Student: How does a small helical binder grip a patch made mostly of leucine and alanine, with only a few charged side chains to pair with? The target is a LysR family transcriptional regulator from Pseudomonadota, possibly just one domain, and the binder has 64 residues.

Target: MGNMSAEWRGADLALLAALDVLLEEANVTRATARLHLSQPALSAQLARLRELIGDPLLLPAKNGRGMVPTARALALQGPLRGALRELQAARCVTAPRSIPRPTNARSRSSRATTAS

Starting binder: MSEIEKKLMNIMNQMSAIERQIKKLEEKAKEDPEQAEAIRDVINLLKKILKMLDKKYKEVAAQQ

Structure prediction before any mutation:
């Protein structure tokens, strides 16, 4: 029961990020390392993505060296990455901008408040 | 703010951001017919995530 609710909280953006990393690495081992996930957890996310999209997305390479993206997976990679970047920025889950206030120059540039 | 109210607000913010992305992607699909099918795949994925978030919102709201 409780595991289901935790799964939901992480799954939404984590699924998008997992897909983006999987397509970039085309290698499950490297993708698990980047995502800090166990292999079973990443496999479950990939299985869920396959259901949601209706495509295999990644297939095992014939030589056993990682995965090969399908044509459909390659085509969606650009739009996916763009959407993910904007979602991360819009949610304010991006790192608080390294400079929360750029030297207060903006406060001073509106000196009109003191010109009266 | 209670824990439940913070959860609900989080879910609402995520849903709003995803809705904005869907609208942007729908416009991009009109502007780029060659990528429209791929963009549609991303839109459909986002819509399914919205459904999951909506269900989660209602479940959390029912706790209070």
């Amino acid at each position: 029961m409780g595991n289901m609710s935790a799964e939901w909280r992480g799954a939404d953006l984590a699924l998008l990020a997992a897909l983006d990393v999987l397509l970039e690495e085309a290698n499950v081992t490297r993708a698990t390392a980047r995502l800090h996930l166990s292999q079973p957890a990443l496999s479950a996310q990939l299985a869920r993505l396959r259901e949601l999209i209706g495509d295999p997305l990644l297939l095992p390479a014939k030589n056993g060296r990682g995965m090969v993206p399908t044509a459909r997976a390659l085509a969606l990679q650009g739009p996916l990455r763009g959407a993910l970047r904007e979602l991360q920025a819009a949610r304010c889950v991006t790192a608080p901008r390294s400079i929360p206030r750029p030297t207060n120059a903006r406060s001073r540039s509106s000196r009109a408040t003191t010109a009266s | 703010m209670s824990e439940i109210e913070k959860k609900l607000m989080n879910i609402m913010n995520q849903m709003s951001a995803i809705e904005r992305q869907i609208k942007k992607l729908e416009e991009k699909a009109k502007e780029d017919p060659e990528q429209a099918e791929a963009i549609r795949d991303v839109i459909n994925l986002l819509k399914k995530i919205l459904k999951m978030l909506d269900k989660k919102y209602k479940e959390v709201a029912a706790q209070q």

Tutor: It has to cover that oily surface closely without burying unpaired polar groups. Initially, its second helix lies across the target's Leu16, Leu52, Ile53, Pro79 and Leu80, while its first meets the target's Ala83, Glu86 and Leu87. Every structure and binding outcome here is a prediction, with no measured affinity behind it.

Student: Each round swaps residues in the template, the best binder so far. What does Ala17→Phe do? This first-helix alanine grazes the target's Leu87 and Ala90.

Tutor: It is predicted to diminish binding sharply, and no reliable bound arrangement emerges. A rigid ring may need more room than this spot offers.

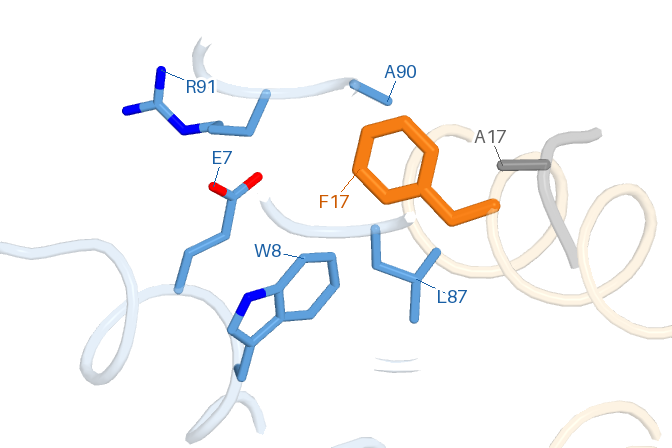
Ala17→Phe near the target's Leu87, Ala90 and Arg91, with the old side chain gray, the new one orange and target residues blue. Dashes in these pictures mark polar contacts in a single prediction; the text goes by what most predictions agree on, which may be fewer bonds.

Student: And Gln21→Ile? One turn along, the glutamine rests against the target's Ala83, Glu86 and Leu87, and hydrogen-bonds to Glu86.

Tutor: Predicted binding holds level, so the template stays. Isoleucine covers the same residues without the hydrogen bond, suggesting that fit matters more here than that bond.

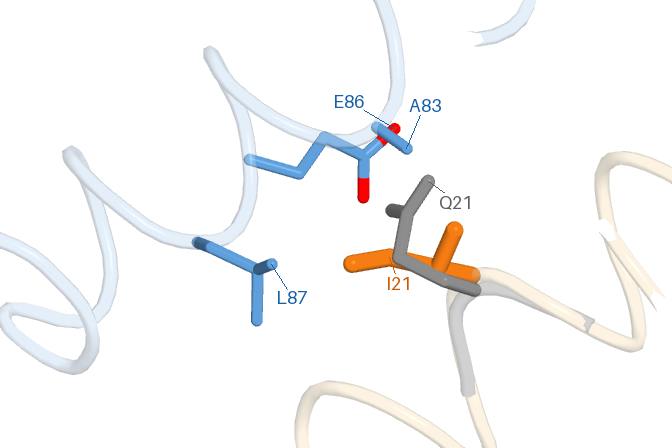
Gln21→Ile beside the target's Ala83, Glu86 and Leu87.

Student: What about Gln35→Leu, on the second helix, where glutamine skims the target's Pro79?

Tutor: That is expected to diminish binding. Leucine only brushes the target's Ala75. The binder's Asp41 gains contact with the target's Ile53, but its Gln21 leaves Ala83 and its Lys48 loses a hydrogen bond to the target's Leu52 backbone. Those losses may outweigh the little surface leucine covers.

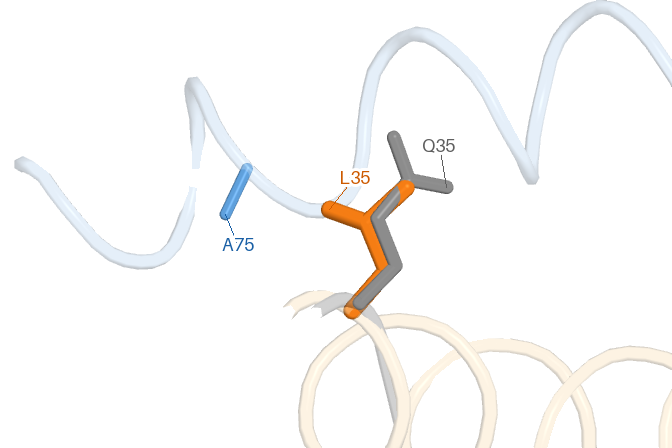
Gln35→Leu near the target's Ala75, with the old binder overlaid on the new pose.

Student: Ala38→Gly removes a second-helix methyl group that sits against the target's Ala75 and Leu76. What follows?

Tutor: A predicted boost in binding, making this the new template. Glycine only lightly touches the target's Ala75, Leu76 and Pro79, but the binder's Asp41 now reaches Leu76. Glycine usually costs helix stability, though here it may let the helix settle closer.

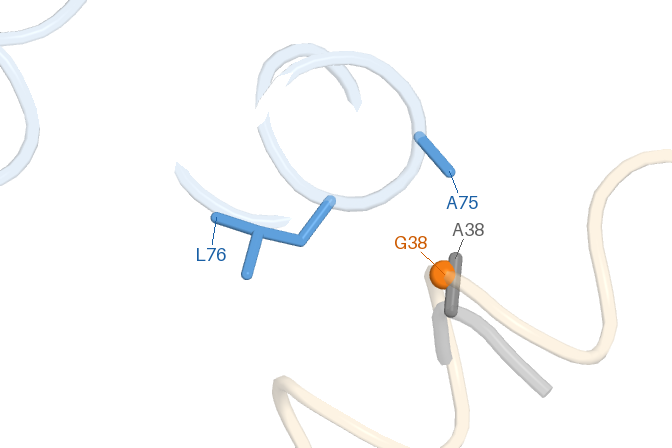
Ala38→Gly facing the target's Ala75 and Leu76.

Student: Next door is Glu37→Ala. The glutamate has only glancing contact with the target's Arg72.

Tutor: Binding is predicted to stay much the same, and the template keeps glutamate. Alanine makes no lasting contact, and the binder shifts position. Apparently that loose pairing of opposite charges contributes little.

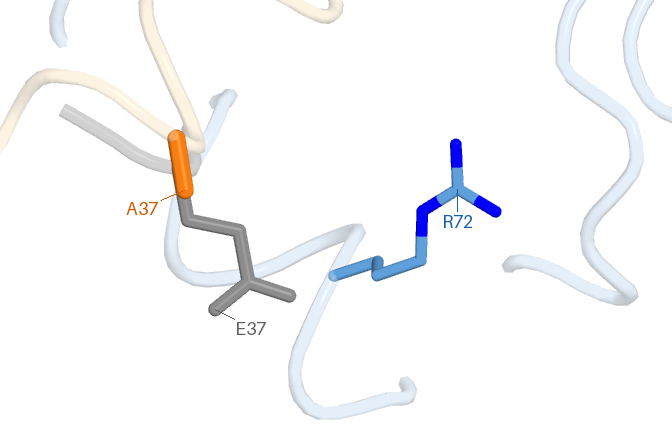
Glu37→Ala near the target's Arg72.

Student: How does Glu3→Leu + Leu45→Gly fare? Glu3, at the binder's start, has no steady contact, while Leu45, midway along the second helix, nestles against the target's Leu16, Leu49 and Leu52.

Tutor: Together they are predicted to diminish binding greatly, leaving no dependable pose. I suspect the glycine, which would leave a hole among the target's leucines and loosen the helix, but neither swap appears alone.

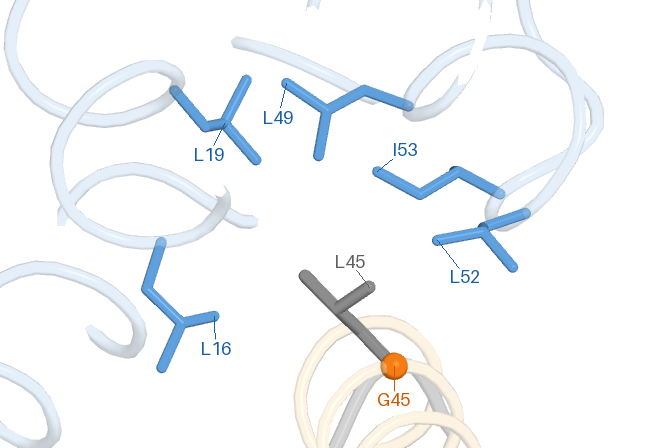
Leu45→Gly among the target's Leu16, Leu19, Leu49, Leu52 and Ile53, with the variant overlaid on the earlier pose.

Student: What of Lys56→Arg? This lysine, late in the second helix, has no regular partner on the target.

Tutor: Predicted binding hardly moves, so it is not kept. Arginine lies against the target's Trp8 and hydrogen-bonds to its backbone, while the binder's Gln14 loses Trp8. One contact may simply replace another.

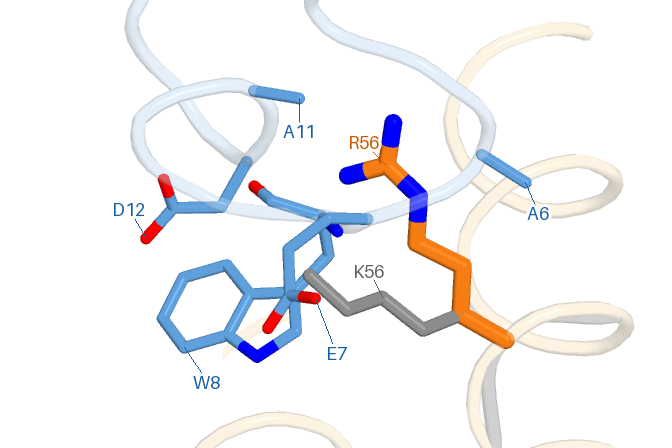
Lys56→Arg near the target's Trp8 and Asp12, with the old binder overlaid on the new pose.

Student: Consider Ile18→Val + Leu53→Met. On the first helix, Ile18 leans on the target's Leu87; on the second, Leu53 just grazes the target's Asp12.

Tutor: The pair is predicted to boost binding, and both join Gly38 in the template. Valine and methionine each contact the target's Leu13, and the binder's Gln14 trades the target's Trp8 for Cys92. A shorter branched side chain and a flexible one may fit around Leu13 well together, though their contributions cannot be separated.

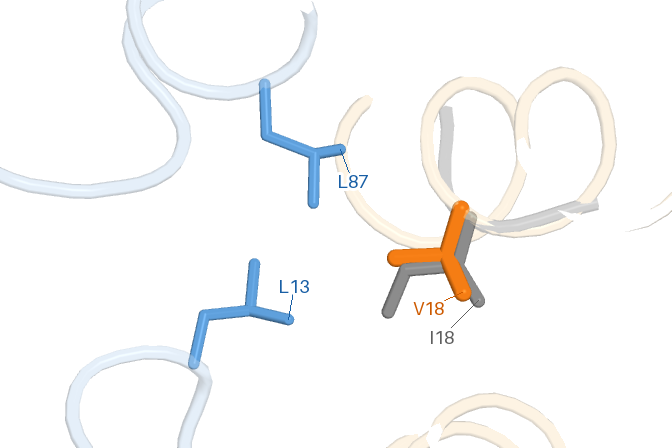
Ile18→Val with the target's Leu13 and Leu87.

Student: Then Ala17→Glu + Gly38→Gln? Ala17 lightly meets the target's Leu87, Ala90 and Cys92, and Gly38 skims its Ala75, Leu76 and Pro79.

Tutor: Expect this combination to diminish binding. Glutamate contacts the target's Ala90 and Cys92 and glutamine its Ala75, but the binder's Asp41 loses Leu76. Glutamine could be propping the helix away, or glutamate could be poorly suited to its nonpolar neighbours.

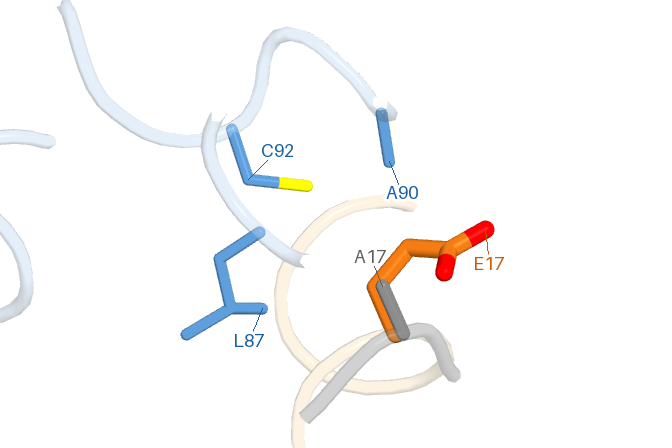
Ala17→Glu beside the target's Leu87, Ala90 and Cys92.

Student: What happens with Leu46→Gln? That second-helix leucine presses on the target's Leu16.

Tutor: It is predicted to diminish binding. Glutamine only brushes the target's Leu16, Ala83 and Leu87. The binder's Met53 picks up the target's Asp12, while its Gln14 loses Cys92. An amide is probably a poor substitute for hydrocarbon in such oily surroundings.

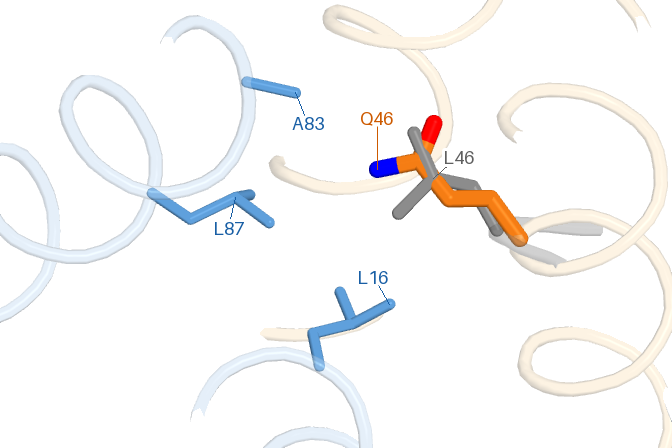
Leu46→Gln among the target's Leu16, Ala83 and Leu87.

Student: And Glu3→Pro + Ala17→Ile? Glu3 is still clear of the target, and Ala17 still skirts the target's Leu87, Ala90 and Cys92.

Tutor: The prediction is diminished binding. Proline makes no steady contact, and isoleucine meets the target's Ala90 and Arg91. The binder's Asp41 adds packing against the target's Arg72, but its Gln14 loses Leu13 and Cys92, and its Val42 loses Leu76. Bulk at position 17 may dislodge other contacts, although proline could also disturb the helix's start.

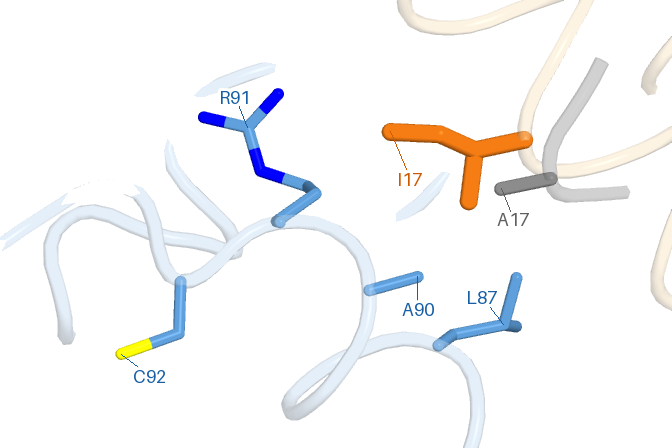
Ala17→Ile near the target's Leu87, Ala90, Arg91 and Cys92.

Student: How about Ala17→Arg + Ile39→Leu? Ala17 has those same light contacts, and Ile39, on the second helix, rests on the target's Pro79.

Tutor: These swaps are also predicted to diminish binding. Leucine keeps Pro79, while arginine contacts the target's Leu87 and Ala90 and hydrogen-bonds to the Leu87 backbone. However, the binder's Gln14 loses the target's Cys92, and its Gln21 loses Ala83. Crowding at position 17 would fit all four replacements, though only phenylalanine appears alone.

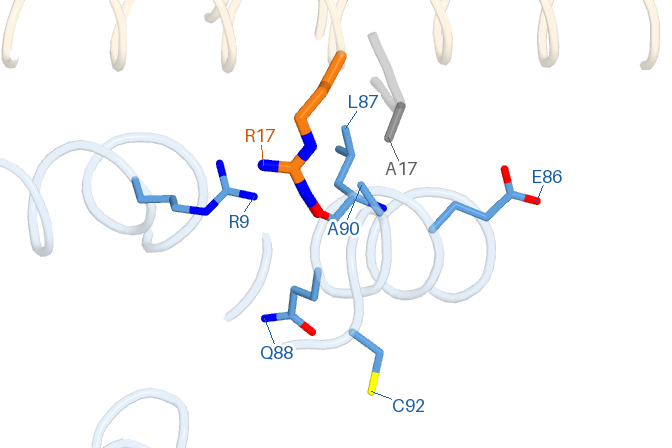
Ala17→Arg near the target's Glu86, Leu87, Ala90 and Cys92.

Student: What does Gln21→Lys do? In this template, the glutamine lies against the target's Ala83, Glu86 and Leu87.

Tutor: It is predicted to diminish binding substantially. Lysine keeps Ala83 and forms a salt bridge with Glu86, but lets go of Leu87. The binder's Val18 picks up Leu87, while its Gln14 loses the target's Cys92. Isoleucine was tolerated, so burying a charge may cost more than the bridge repays, especially as the binder's Lys24 already pairs with Glu86.

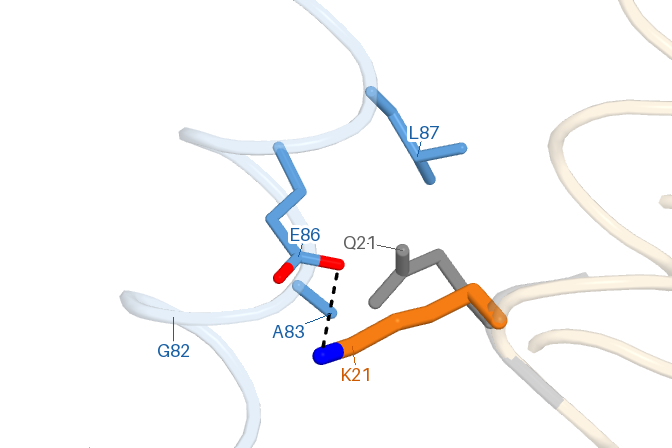
Gln21→Lys beside the target's Ala83, Glu86 and Leu87, with the old binder overlaid on the new pose.

Student: And Val42→Pro + Met53→Glu, both on the second helix? Val42 sits against the target's Leu76, Pro79 and Leu80, and Met53 against its Leu13.

Tutor: Predicted binding diminishes steeply, with no trustworthy pose. Either could be responsible: proline interrupts a helix's backbone hydrogen bonds, and glutamate would bring a charge to the target's Leu13, close to its acidic Asp12.

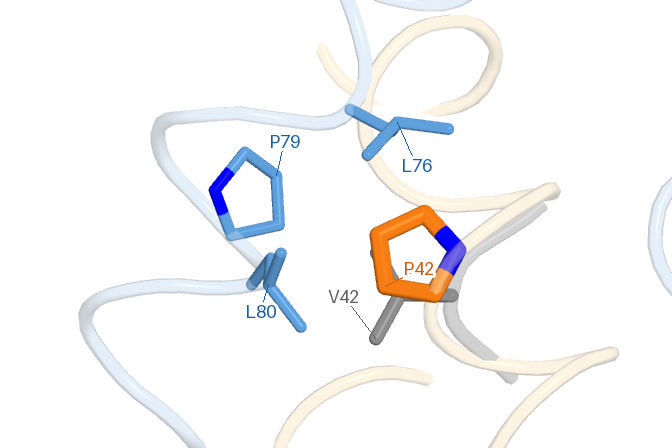
Val42→Pro near the target's Leu76, Pro79 and Leu80, with the variant overlaid on the earlier pose.

Student: What about Leu25→Tyr? This first-helix leucine makes slight contact with the target's Pro79 and Ala83.

Tutor: Binding is expected to be essentially unchanged, so leucine stays. Tyrosine lies against both residues and hydrogen-bonds to their backbone, and the binder's Gln14 regains the target's Trp8. Meanwhile, its Gln21 loses Ala83 and its Val42 loses the target's Leu76, so gains and losses may cancel.

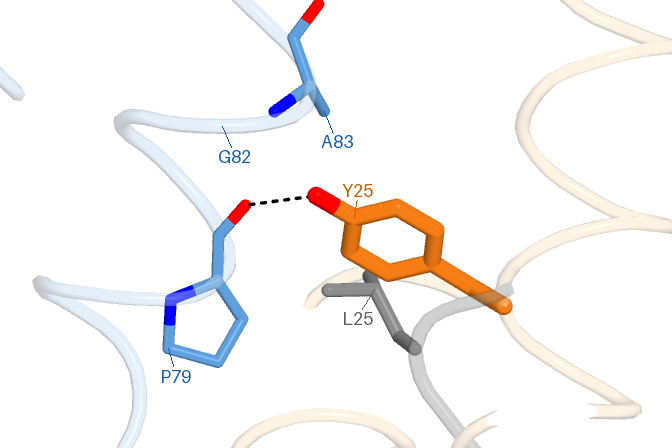
Leu25→Tyr beside the target's Pro79, Gly82 and Ala83.

Student: How does Gln21→Tyr + Lys55→Ala turn out? Gln21 covers the target's Ala83, Glu86 and Leu87, whereas Lys55, late in the second helix, has no lasting contact.

Tutor: It is predicted to diminish binding severely. Tyrosine contacts the target's Gly82, Ala83 and Glu86 and hydrogen-bonds to the backbone of Pro79 and Ala83, but abandons Leu87. The binder shifts, its Gln14 loses the target's Cys92, and Ala55 stays unengaged. The ring is the likelier cause, and like lysine it misses Leu87, but the pairing leaves that unproven.

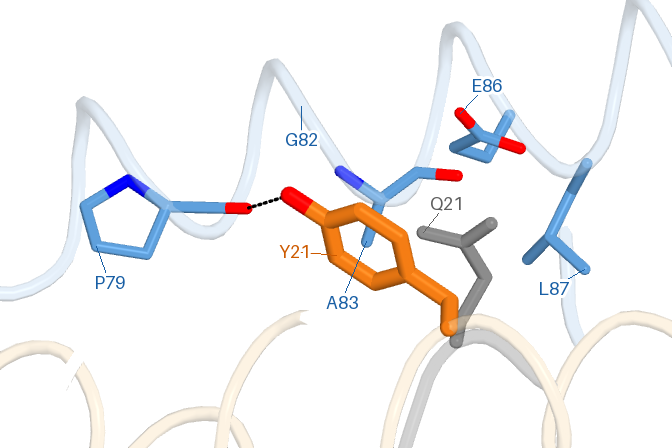
Gln21→Tyr near the target's Pro79, Gly82, Ala83, Glu86 and Leu87.

Student: And Lys55→Gln, changing that unpartnered lysine by itself?

Tutor: No appreciable change in binding is predicted, and the template stands. Glutamine finds no steady partner either, so this charge seems to matter little.

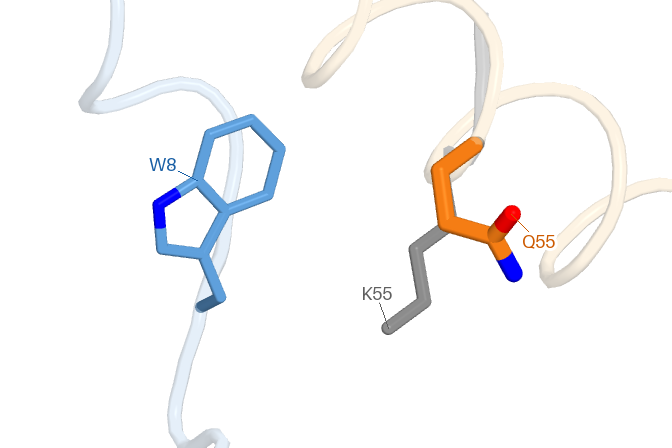
Lys55→Gln with the target's Trp8.

Student: Which binder comes out best overall?

Tutor: The one carrying Ile18→Val + Ala38→Gly + Leu53→Met. Its modelled interface is confident, and it is predicted to bind far better than the starting design.

Final binder: MSEIEKKLMNIMNQMSAVERQIKKLEEKAKEDPEQAEGIRDVINLLKKILKMMDKKYKEVAAQQ

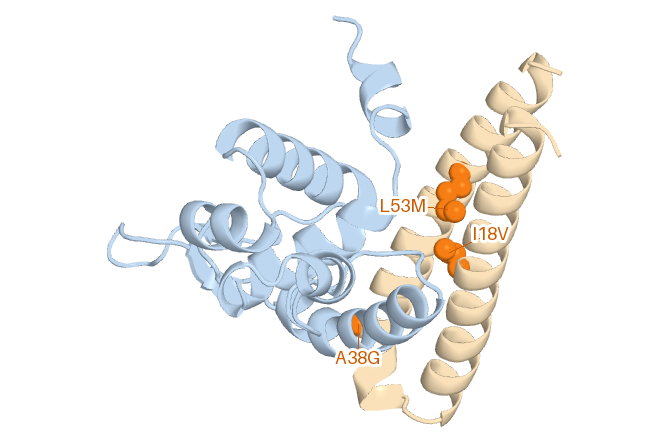
The final complex, with the target pale blue, the binder pale orange and the side chains that differ from the start as orange spheres.

Student: So what does this target want from a binder?

Tutor: The predictions favor a close-fitting, nonpolar second helix. The binder's Ile39 and Val42 cover the target around Pro79, its Leu45, Leu46 and Ile49 gather around the target's Leu16, and its Met53 joins first-helix Val18 at the target's Leu13. Polar residues border that core: the binder's Lys24 and Asp41 pair with the target's Glu86 and Arg72, and its Lys48 bonds to the target's Leu52 backbone.

They also favor small binder residues at tight spots, glycine at 38 and alanine at 17, and an uncharged, medium-sized side chain at 21 that reaches the target's Leu87. Avoid bulk at 17, lysine at 21, leucine at 35 and a polar replacement at 46. Evidence from paired swaps also warns, less firmly, against tyrosine at 21, proline at 42, glycine at 45 and glutamate at 53. An added hydrogen bond or salt bridge is no promise of better predicted binding when existing packing is lost with it.